# Reviewing a minibinder against a Burkholderia protein-tyrosine-phosphatase

The starting design is a 68-residue minibinder that lays two helices against a Burkholderia protein-tyrosine-phosphatase.

Target sequence: MIAAVLVVCHANICRSPAAAALLARALPDVDVASAGVRAMAGAGADPQMCEAARVLGLDLSAHRATQLGSLQCMRADLILVMDAQQQRFIESRYPYARGRTFRFALFDGGPPDIADPHGGPRSGFDTCLARLGRCADAWRARIGTLDAGALRVT

Starting design: MSEEEFERELKKLVEYMERIFKEFYEAIRKKYKKDSKEENFYLEELENSRERILANAKFNLTLRIEEQ

Here is the predicted structure of the unmutated complex.
């Protein structure tokens, strides 16, 4: 049973705060948090991401960037990352994460990496959010099959 | 992947996870004062996490195979 999910990106100000918010909305009974491999610790979410997310009904204003550490890796049932480099870094740096770290875009069907919109135009943030939303919905569906299989017989 | 291959990989994954949980247990015991509130909290958190992670091992192996 998946009860705790950690979403990770580089700085924890664009991709992972938005992805975590989308996933938490899709999975209200799951504890979803976010962190960065090299977080801008204490920083709020990127203002352009906040603005783009608000159009989708997401409020990122309470987000504060958090540095990824061993305790978060220990507690998470799944650790979801934005690219292969982050996956490799986490599994080598945090052995507790090996076997539980996967790409956020695993089920999306597109490129396996989710590009960082930071520093780019607003349209990059909109495109990123749309993709994060599809990924979150795919994870909800996949996790839902686990709960259905574990809890009831059809 | 064959059912036999899946079970071998699952056994390897579980053995890896058990070893890592032992290492984490030892790290908590070294970091915090014996029987402190902090030690007890983290040891309990570790055991709860261990239970879920072992129960999810098949699901996680399936995800890993799908990721290629």
């Amino acid at each position: 049973m998946i009860a705790a999910v950690l979403v990770v990106c580089h700085a924890n100000i664009c991709r992972s705060p938005a992805a975590a918010a989308l996933l938490a909305r899709a999975l209200p009974d799951v504890d979803v948090a976010s962190a960065g491999v090299r977080a801008m610790a204490g920083a709020g979410a990127d203002p352009q991401m906040c603005e783009a997310a608000r159009v989708l009904g997401l409020d990122l204003s309470a987000h504060r960037a958090t540095q990824l550490g061993s305790l978060q890796c220990m507690r998470a049932d799944l650790i979801l990352v934005m690219d292969a480099q982050q996956q490799r870094f986490i599994e080598s740096r945090y052995p507790y994460a090996r076997g539980r770290t996967f790409r956020f875009a695993l089920f999306d069907g597109g490129p396996p990496d989710i590009a960082d919109p930071h520093g780019g135009p607003r349209s990059g943030f909109d495109t990123c959010l749309a993709r994060l939303g599809r990924c979150a919905d795919a994870w909800r569906a996949r996790i839902g099959t686990l709960d259905a299989g574990a809890l009831r017989v059809t | 992947m064959s059912e036999e291959e899946f079970e071998r990989e699952l056994k390897k994954l579980v053995e890896y996870m058990e070893r890592i949980f032992k290492e984490f247990y030892e790290a908590i015991r070294k970091k915090y004062k014996k029987d402190s509130k902090e030690e007890n909290f983290y040891l309990e958190e570790l055991e709860n996490s261990r239970e879920r992670i072992l129960a999810n091992a098949k699901f996680n192996l399936t995800l890993r195979i799908e990721e290629q």

Helix 2 supplies most of the interface. Its Y42 and L46 rest on target L71 and M74, its E45 and R52 pair with target R75 and D77, and its F59 and L63 meet a largely hydrophobic surface including target I2, F102, F107 and W139. Helix 1 adds contacts around target P95, Y96 and R98. All structures and outcomes here are computed, and none has been checked by experiment.

## F59->V

Binder F59, on helix 2, lies against target I2, R142 and L146. Carrying F59->V, the binder is predicted to bind about as well as the start, which remains the working design. Valine keeps target I2 and L146 and trades R142 for L151, so a smaller hydrophobic side chain seems sufficient.

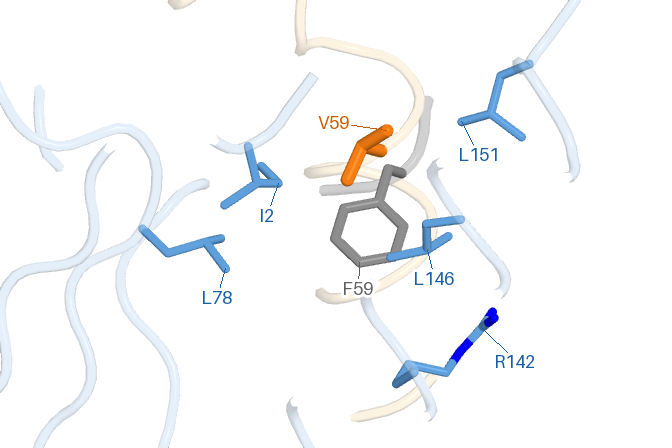
F59->V with target I2, R142, L146 and L151, showing the old side chain in gray, the new in orange and target residues in blue. These views use one predicted model apiece and draw its polar contacts as dashes; only those that persist from model to model count as bonds in the text.

## L63->Y

Binder L63, a turn further along, sits among target F102, F107 and W139. Given L63->Y, the variant is expected to fall far short of the working design in binding. No reliable bound arrangement emerges; this aromatic cluster may lack room for a ring and its hydroxyl.

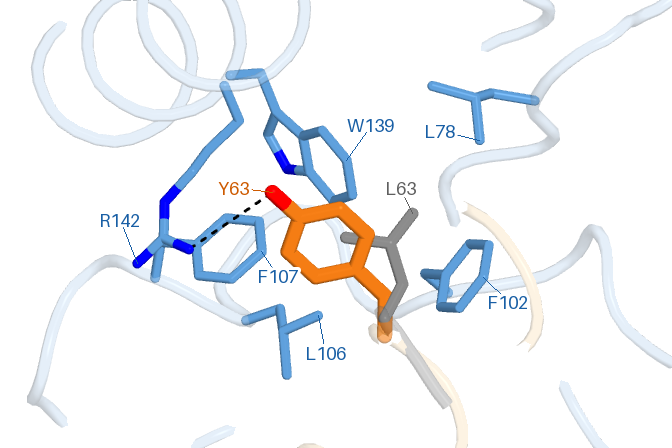
L63->Y with target F102, F107 and W139.

## R52->H

Binder R52, midway along helix 2, forms a salt bridge with target D77 and a hydrogen bond to the R75 backbone. With the working design as the baseline, R52->H sharply lowers predicted affinity. The variant cannot be placed with confidence. Histidine, shorter and mostly neutral, probably cannot sustain the charge pair.

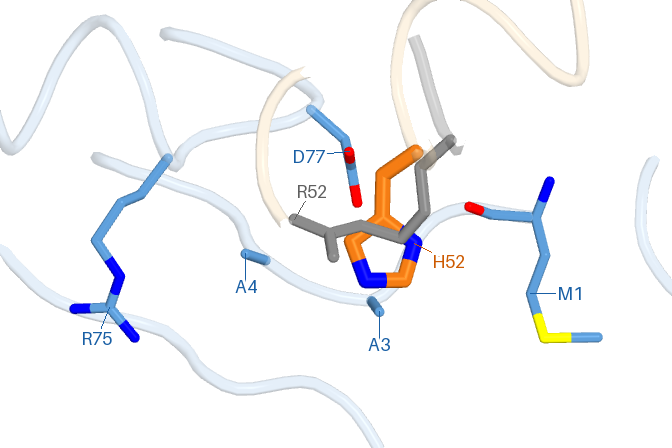
R52->H laid onto the earlier design's pose, with target R75 and D77.

## E45->R

Binder E45, on helix 2, makes a salt bridge with target R75. Carrying E45->R, the binder is impaired in modelled binding relative to the working design. Two positive charges now sit close together, and binder Y16 loses its contacts with target P95 and R98. Repulsion replacing attraction is the likely cause.

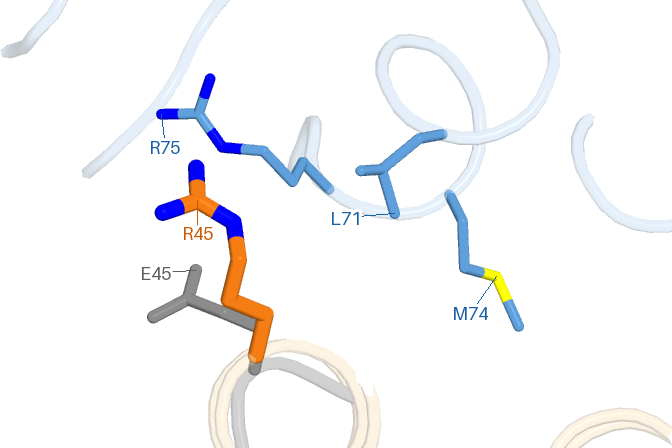
E45->R with target L71, M74 and R75.

## F59->R

This substitution replaces the binder ring that meets target I2, R142 and L146. Given F59->R, the variant is expected to bind far more weakly than the working design. Its placement is uncertain, but a positive charge plausibly suits neither the hydrophobic neighbors nor target R142.

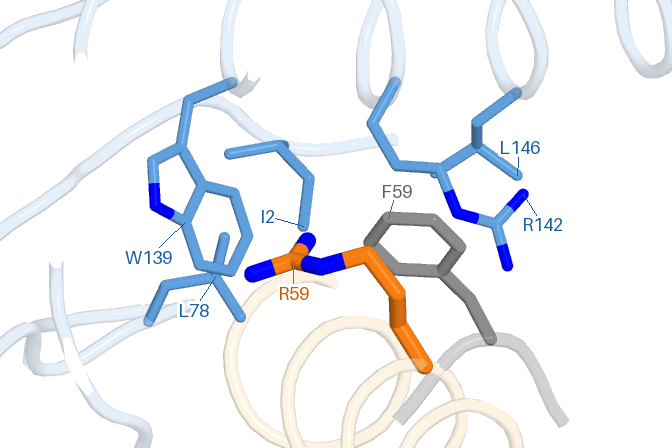
F59->R laid onto the earlier design's pose, with target I2, R142 and L146.

## N56->Y

Binder N56, on helix 2, touches target M1 and I2 and hydrogen-bonds to the backbone of that methionine. Against the working design, N56->Y greatly lowers computed affinity. There is no dependable pose to interpret, though tyrosine may be too bulky to fit easily beside the target's N-terminus.

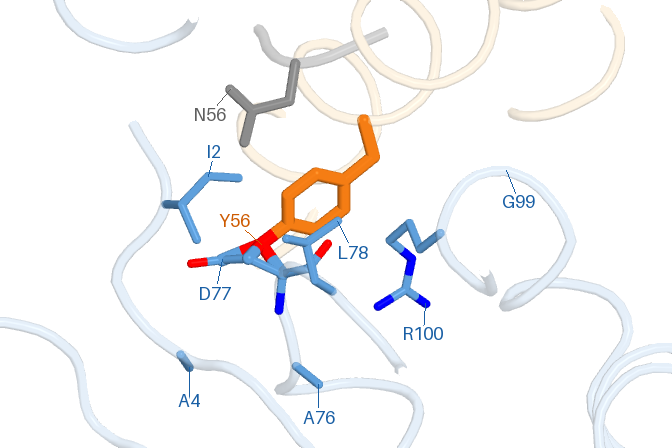
N56->Y with target I2, A4, D77 and R100.

## E66->A

Binder E66, near the end of helix 2, forms a salt bridge with target R142. Carrying E66->A, the binder is greatly improved in predicted binding and becomes the working design. Alanine settles against target F107, and binder M17 and F21 gain contact with target Y96. A small nonpolar group may suit this spot better than a carboxylate, whose salt bridge need not repay the cost of shedding water.

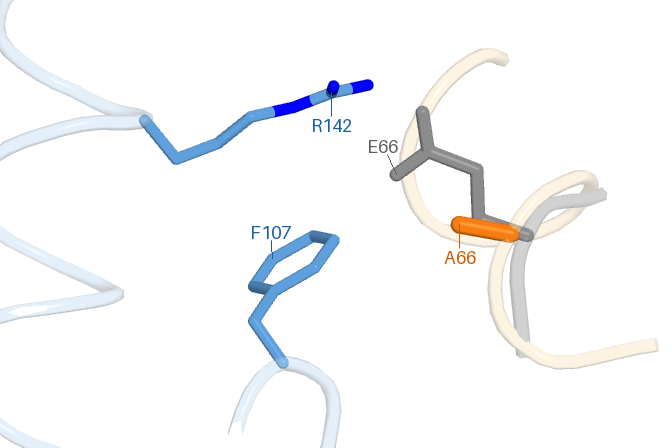
E66->A with target F107 and R142.

## R52->E

In the new working design, binder R52 still engages target D77 and the R75 backbone. Given R52->E, the variant is expected to fall well below that design in binding, a large loss. No convincing complex results, probably because the reversed charge repels target D77.

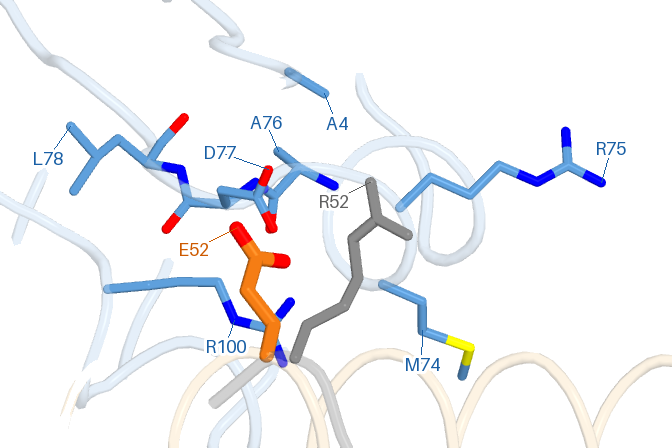
R52->E laid onto the earlier design's pose, with target R75, D77 and R100.

## F24->S

Binder F24, on helix 1, leans on target P95 and Y96. With the working design as the baseline, F24->S strongly raises predicted affinity, so E66->A/F24->S is carried forward. Serine only grazes target Y96. Elsewhere, binder M17 shifts from target Y96 to R98, binder L46 regains target M74, and the binder's T62 backbone hydrogen-bonds to target R142. Removing the ring may let the helices seat better.

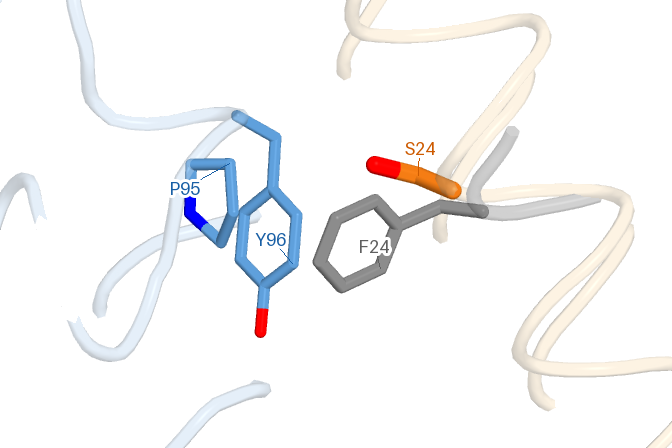
F24->S with target P95 and Y96.

## N56->Y on the E66->A/F24->S background

Binder N56 now hydrogen-bonds to target D77, in addition to its contacts with target M1 and I2. Carrying N56->Y, the binder is predicted to bind less well than the working design. Tyrosine lies against target M1 and I2 and bonds to both backbones, but not to D77. The setback on both backgrounds suggests that a compact polar residue fits better.

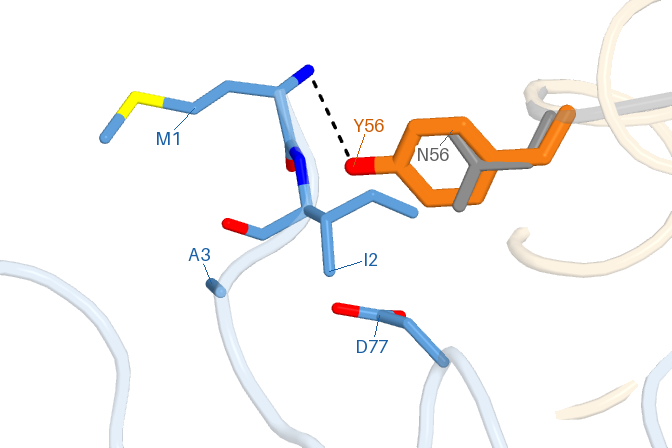
N56->Y with target M1, I2, A3 and D77.

## I53->D

Binder I53, on helix 2, contacts target loop residues G99 and R100. Given I53->D, the variant is expected to roughly equal the working design in binding, and it is not adopted. Aspartate forms a salt bridge with target R100, which may offset the lost nonpolar contact.

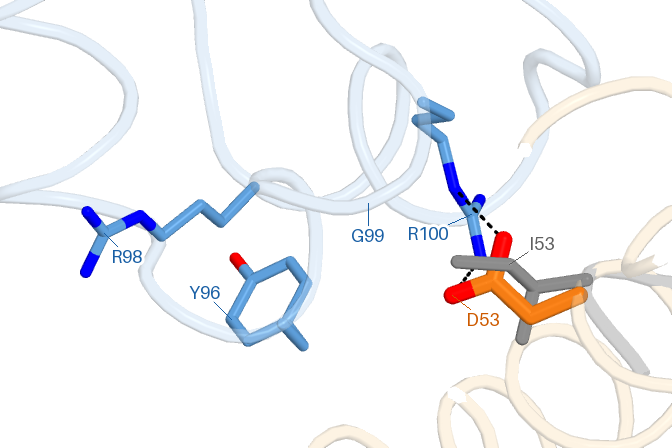
I53->D with target Y96, R98, G99 and R100.

## E67->Q

Binder E67, at the end of helix 2, rests against target F102 and L106. E67->Q keeps computed affinity near the baseline of the working design, which is retained. Glutamine preserves both contacts and adds a hydrogen bond to the target's R103 backbone, suggesting that the charge is dispensable.

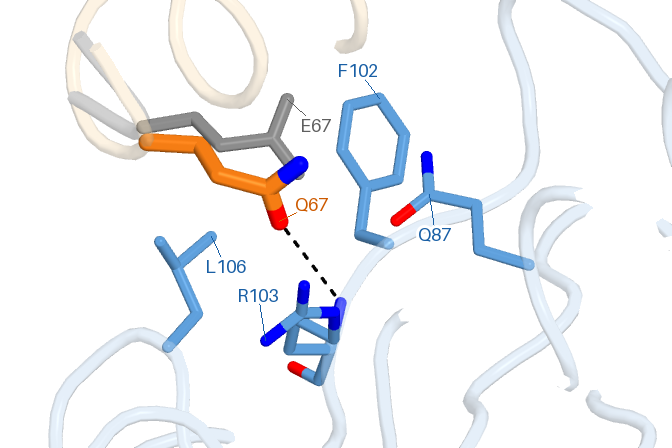
E67->Q with target Q87, F102, R103 and L106.

## S49->M

Binder S49, on helix 2, touches target M74 and hydrogen-bonds to its backbone and to target R100. Carrying S49->M, the binder is weaker in modelled binding than the working design. Methionine contacts target M74, Y96 and R100 without those hydrogen bonds, while binder F21 and L46 lose target Y96. The added bulk apparently does not compensate.

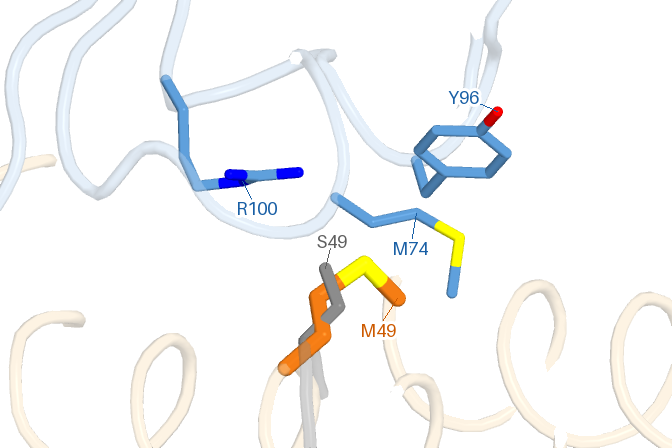
S49->M with target M74, Y96 and R100.

## Y42->E

Binder Y42, early in helix 2, covers target L71. Given Y42->E, the variant is expected to trail the working design in binding by a wide margin. Glutamate hydrogen-bonds to target S70 instead, and binder S49 loses its bond to the target's M74 backbone. A polar contact is probably a poor exchange for a ring against leucine.

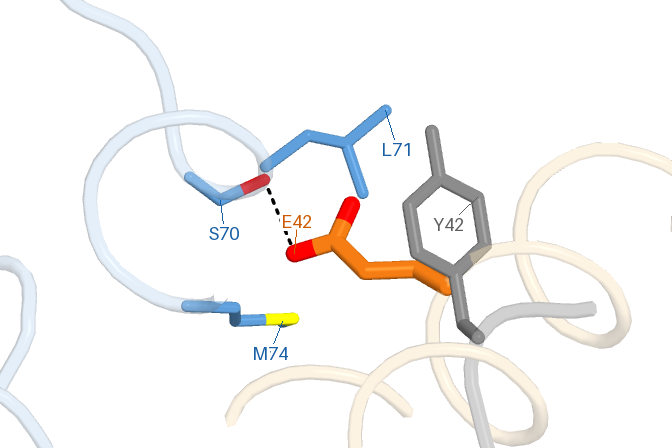
Y42->E with target S70, L71 and M74.

## M1->L

The binder's own M1, ahead of helix 1, touches target V153. Relative to the working design, M1->L leaves predicted affinity about level and is not kept. Leucine finds no lasting contact with the target, so this terminal interaction likely contributes little.

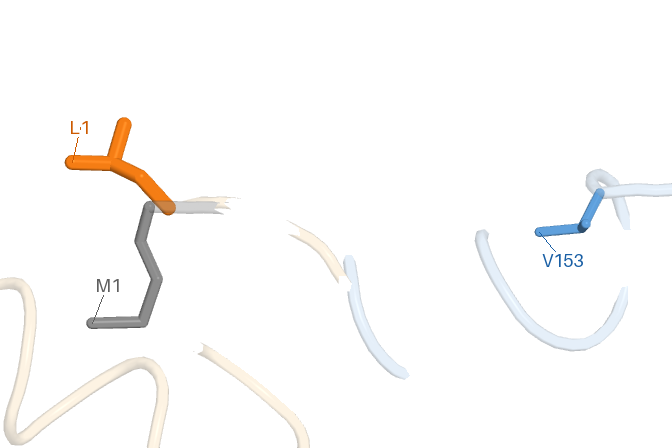
Binder M1->L with target V153.

## R52->K

Binder R52 holds its salt bridge to target D77 and its hydrogen bond to the R75 backbone. Carrying R52->K, the binder is essentially unchanged in predicted binding, and the working design stands. Lysine keeps the salt bridge and touches target R75 without the hydrogen bond. Alongside the histidine and glutamate variants, this points to positive charge as the main requirement.

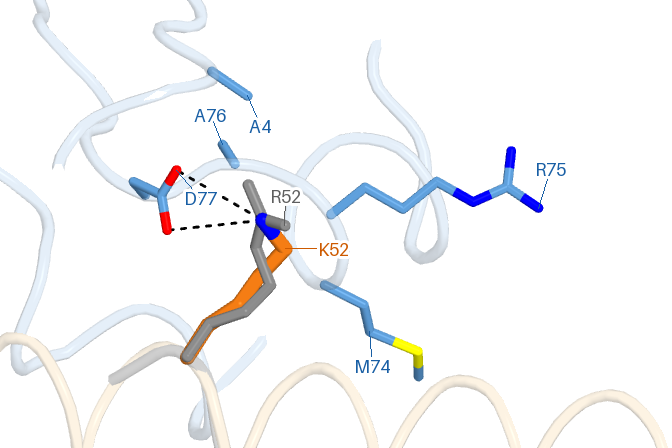
R52->K with target M74, R75 and D77.

## E66->A/F24->S and what the target wants

The best design overall carries E66->A/F24->S. It has a confidently modelled interface and is predicted to bind far better than the start.

Final design: MSEEEFERELKKLVEYMERIFKESYEAIRKKYKKDSKEENFYLEELENSRERILANAKFNLTLRIAEQ

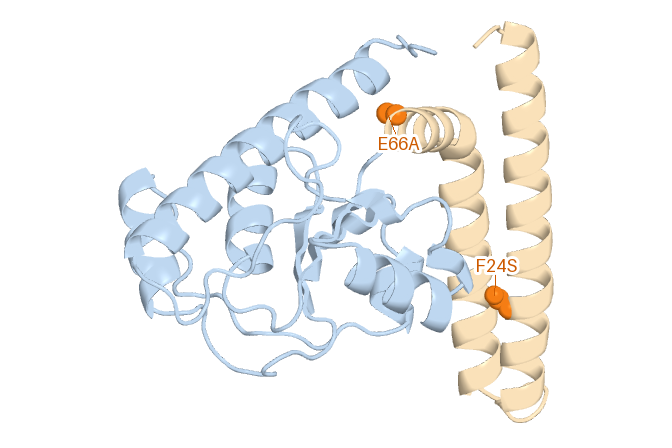
The whole final complex, with the target in pale blue, the binder in pale orange and binder S24 and A66 as orange spheres.

The predictions favor an interface carried by helix 2, with complementary charges at its center: arginine or lysine at binder position 52 for target D77, and glutamate at 45 for target R75. Nearby, they favor the compact hydrogen-bonding side chains of binder S49 and N56.

On either side, they favor hydrophobic contact: binder Y42 on target L71, phenylalanine or valine at 59 against target I2 and L146, and leucine at 63 in the target's aromatic cluster. Small residues are preferred at binder 24 and 66, even at the price of existing contacts, while positions 1, 53 and 67 each tolerate the one alternative tried.

The binder changes they weigh against are charge reversal at 45 or 52, histidine at 52, glutamate at 42, arginine at 59, and bulkier side chains at 49, 56 or 63.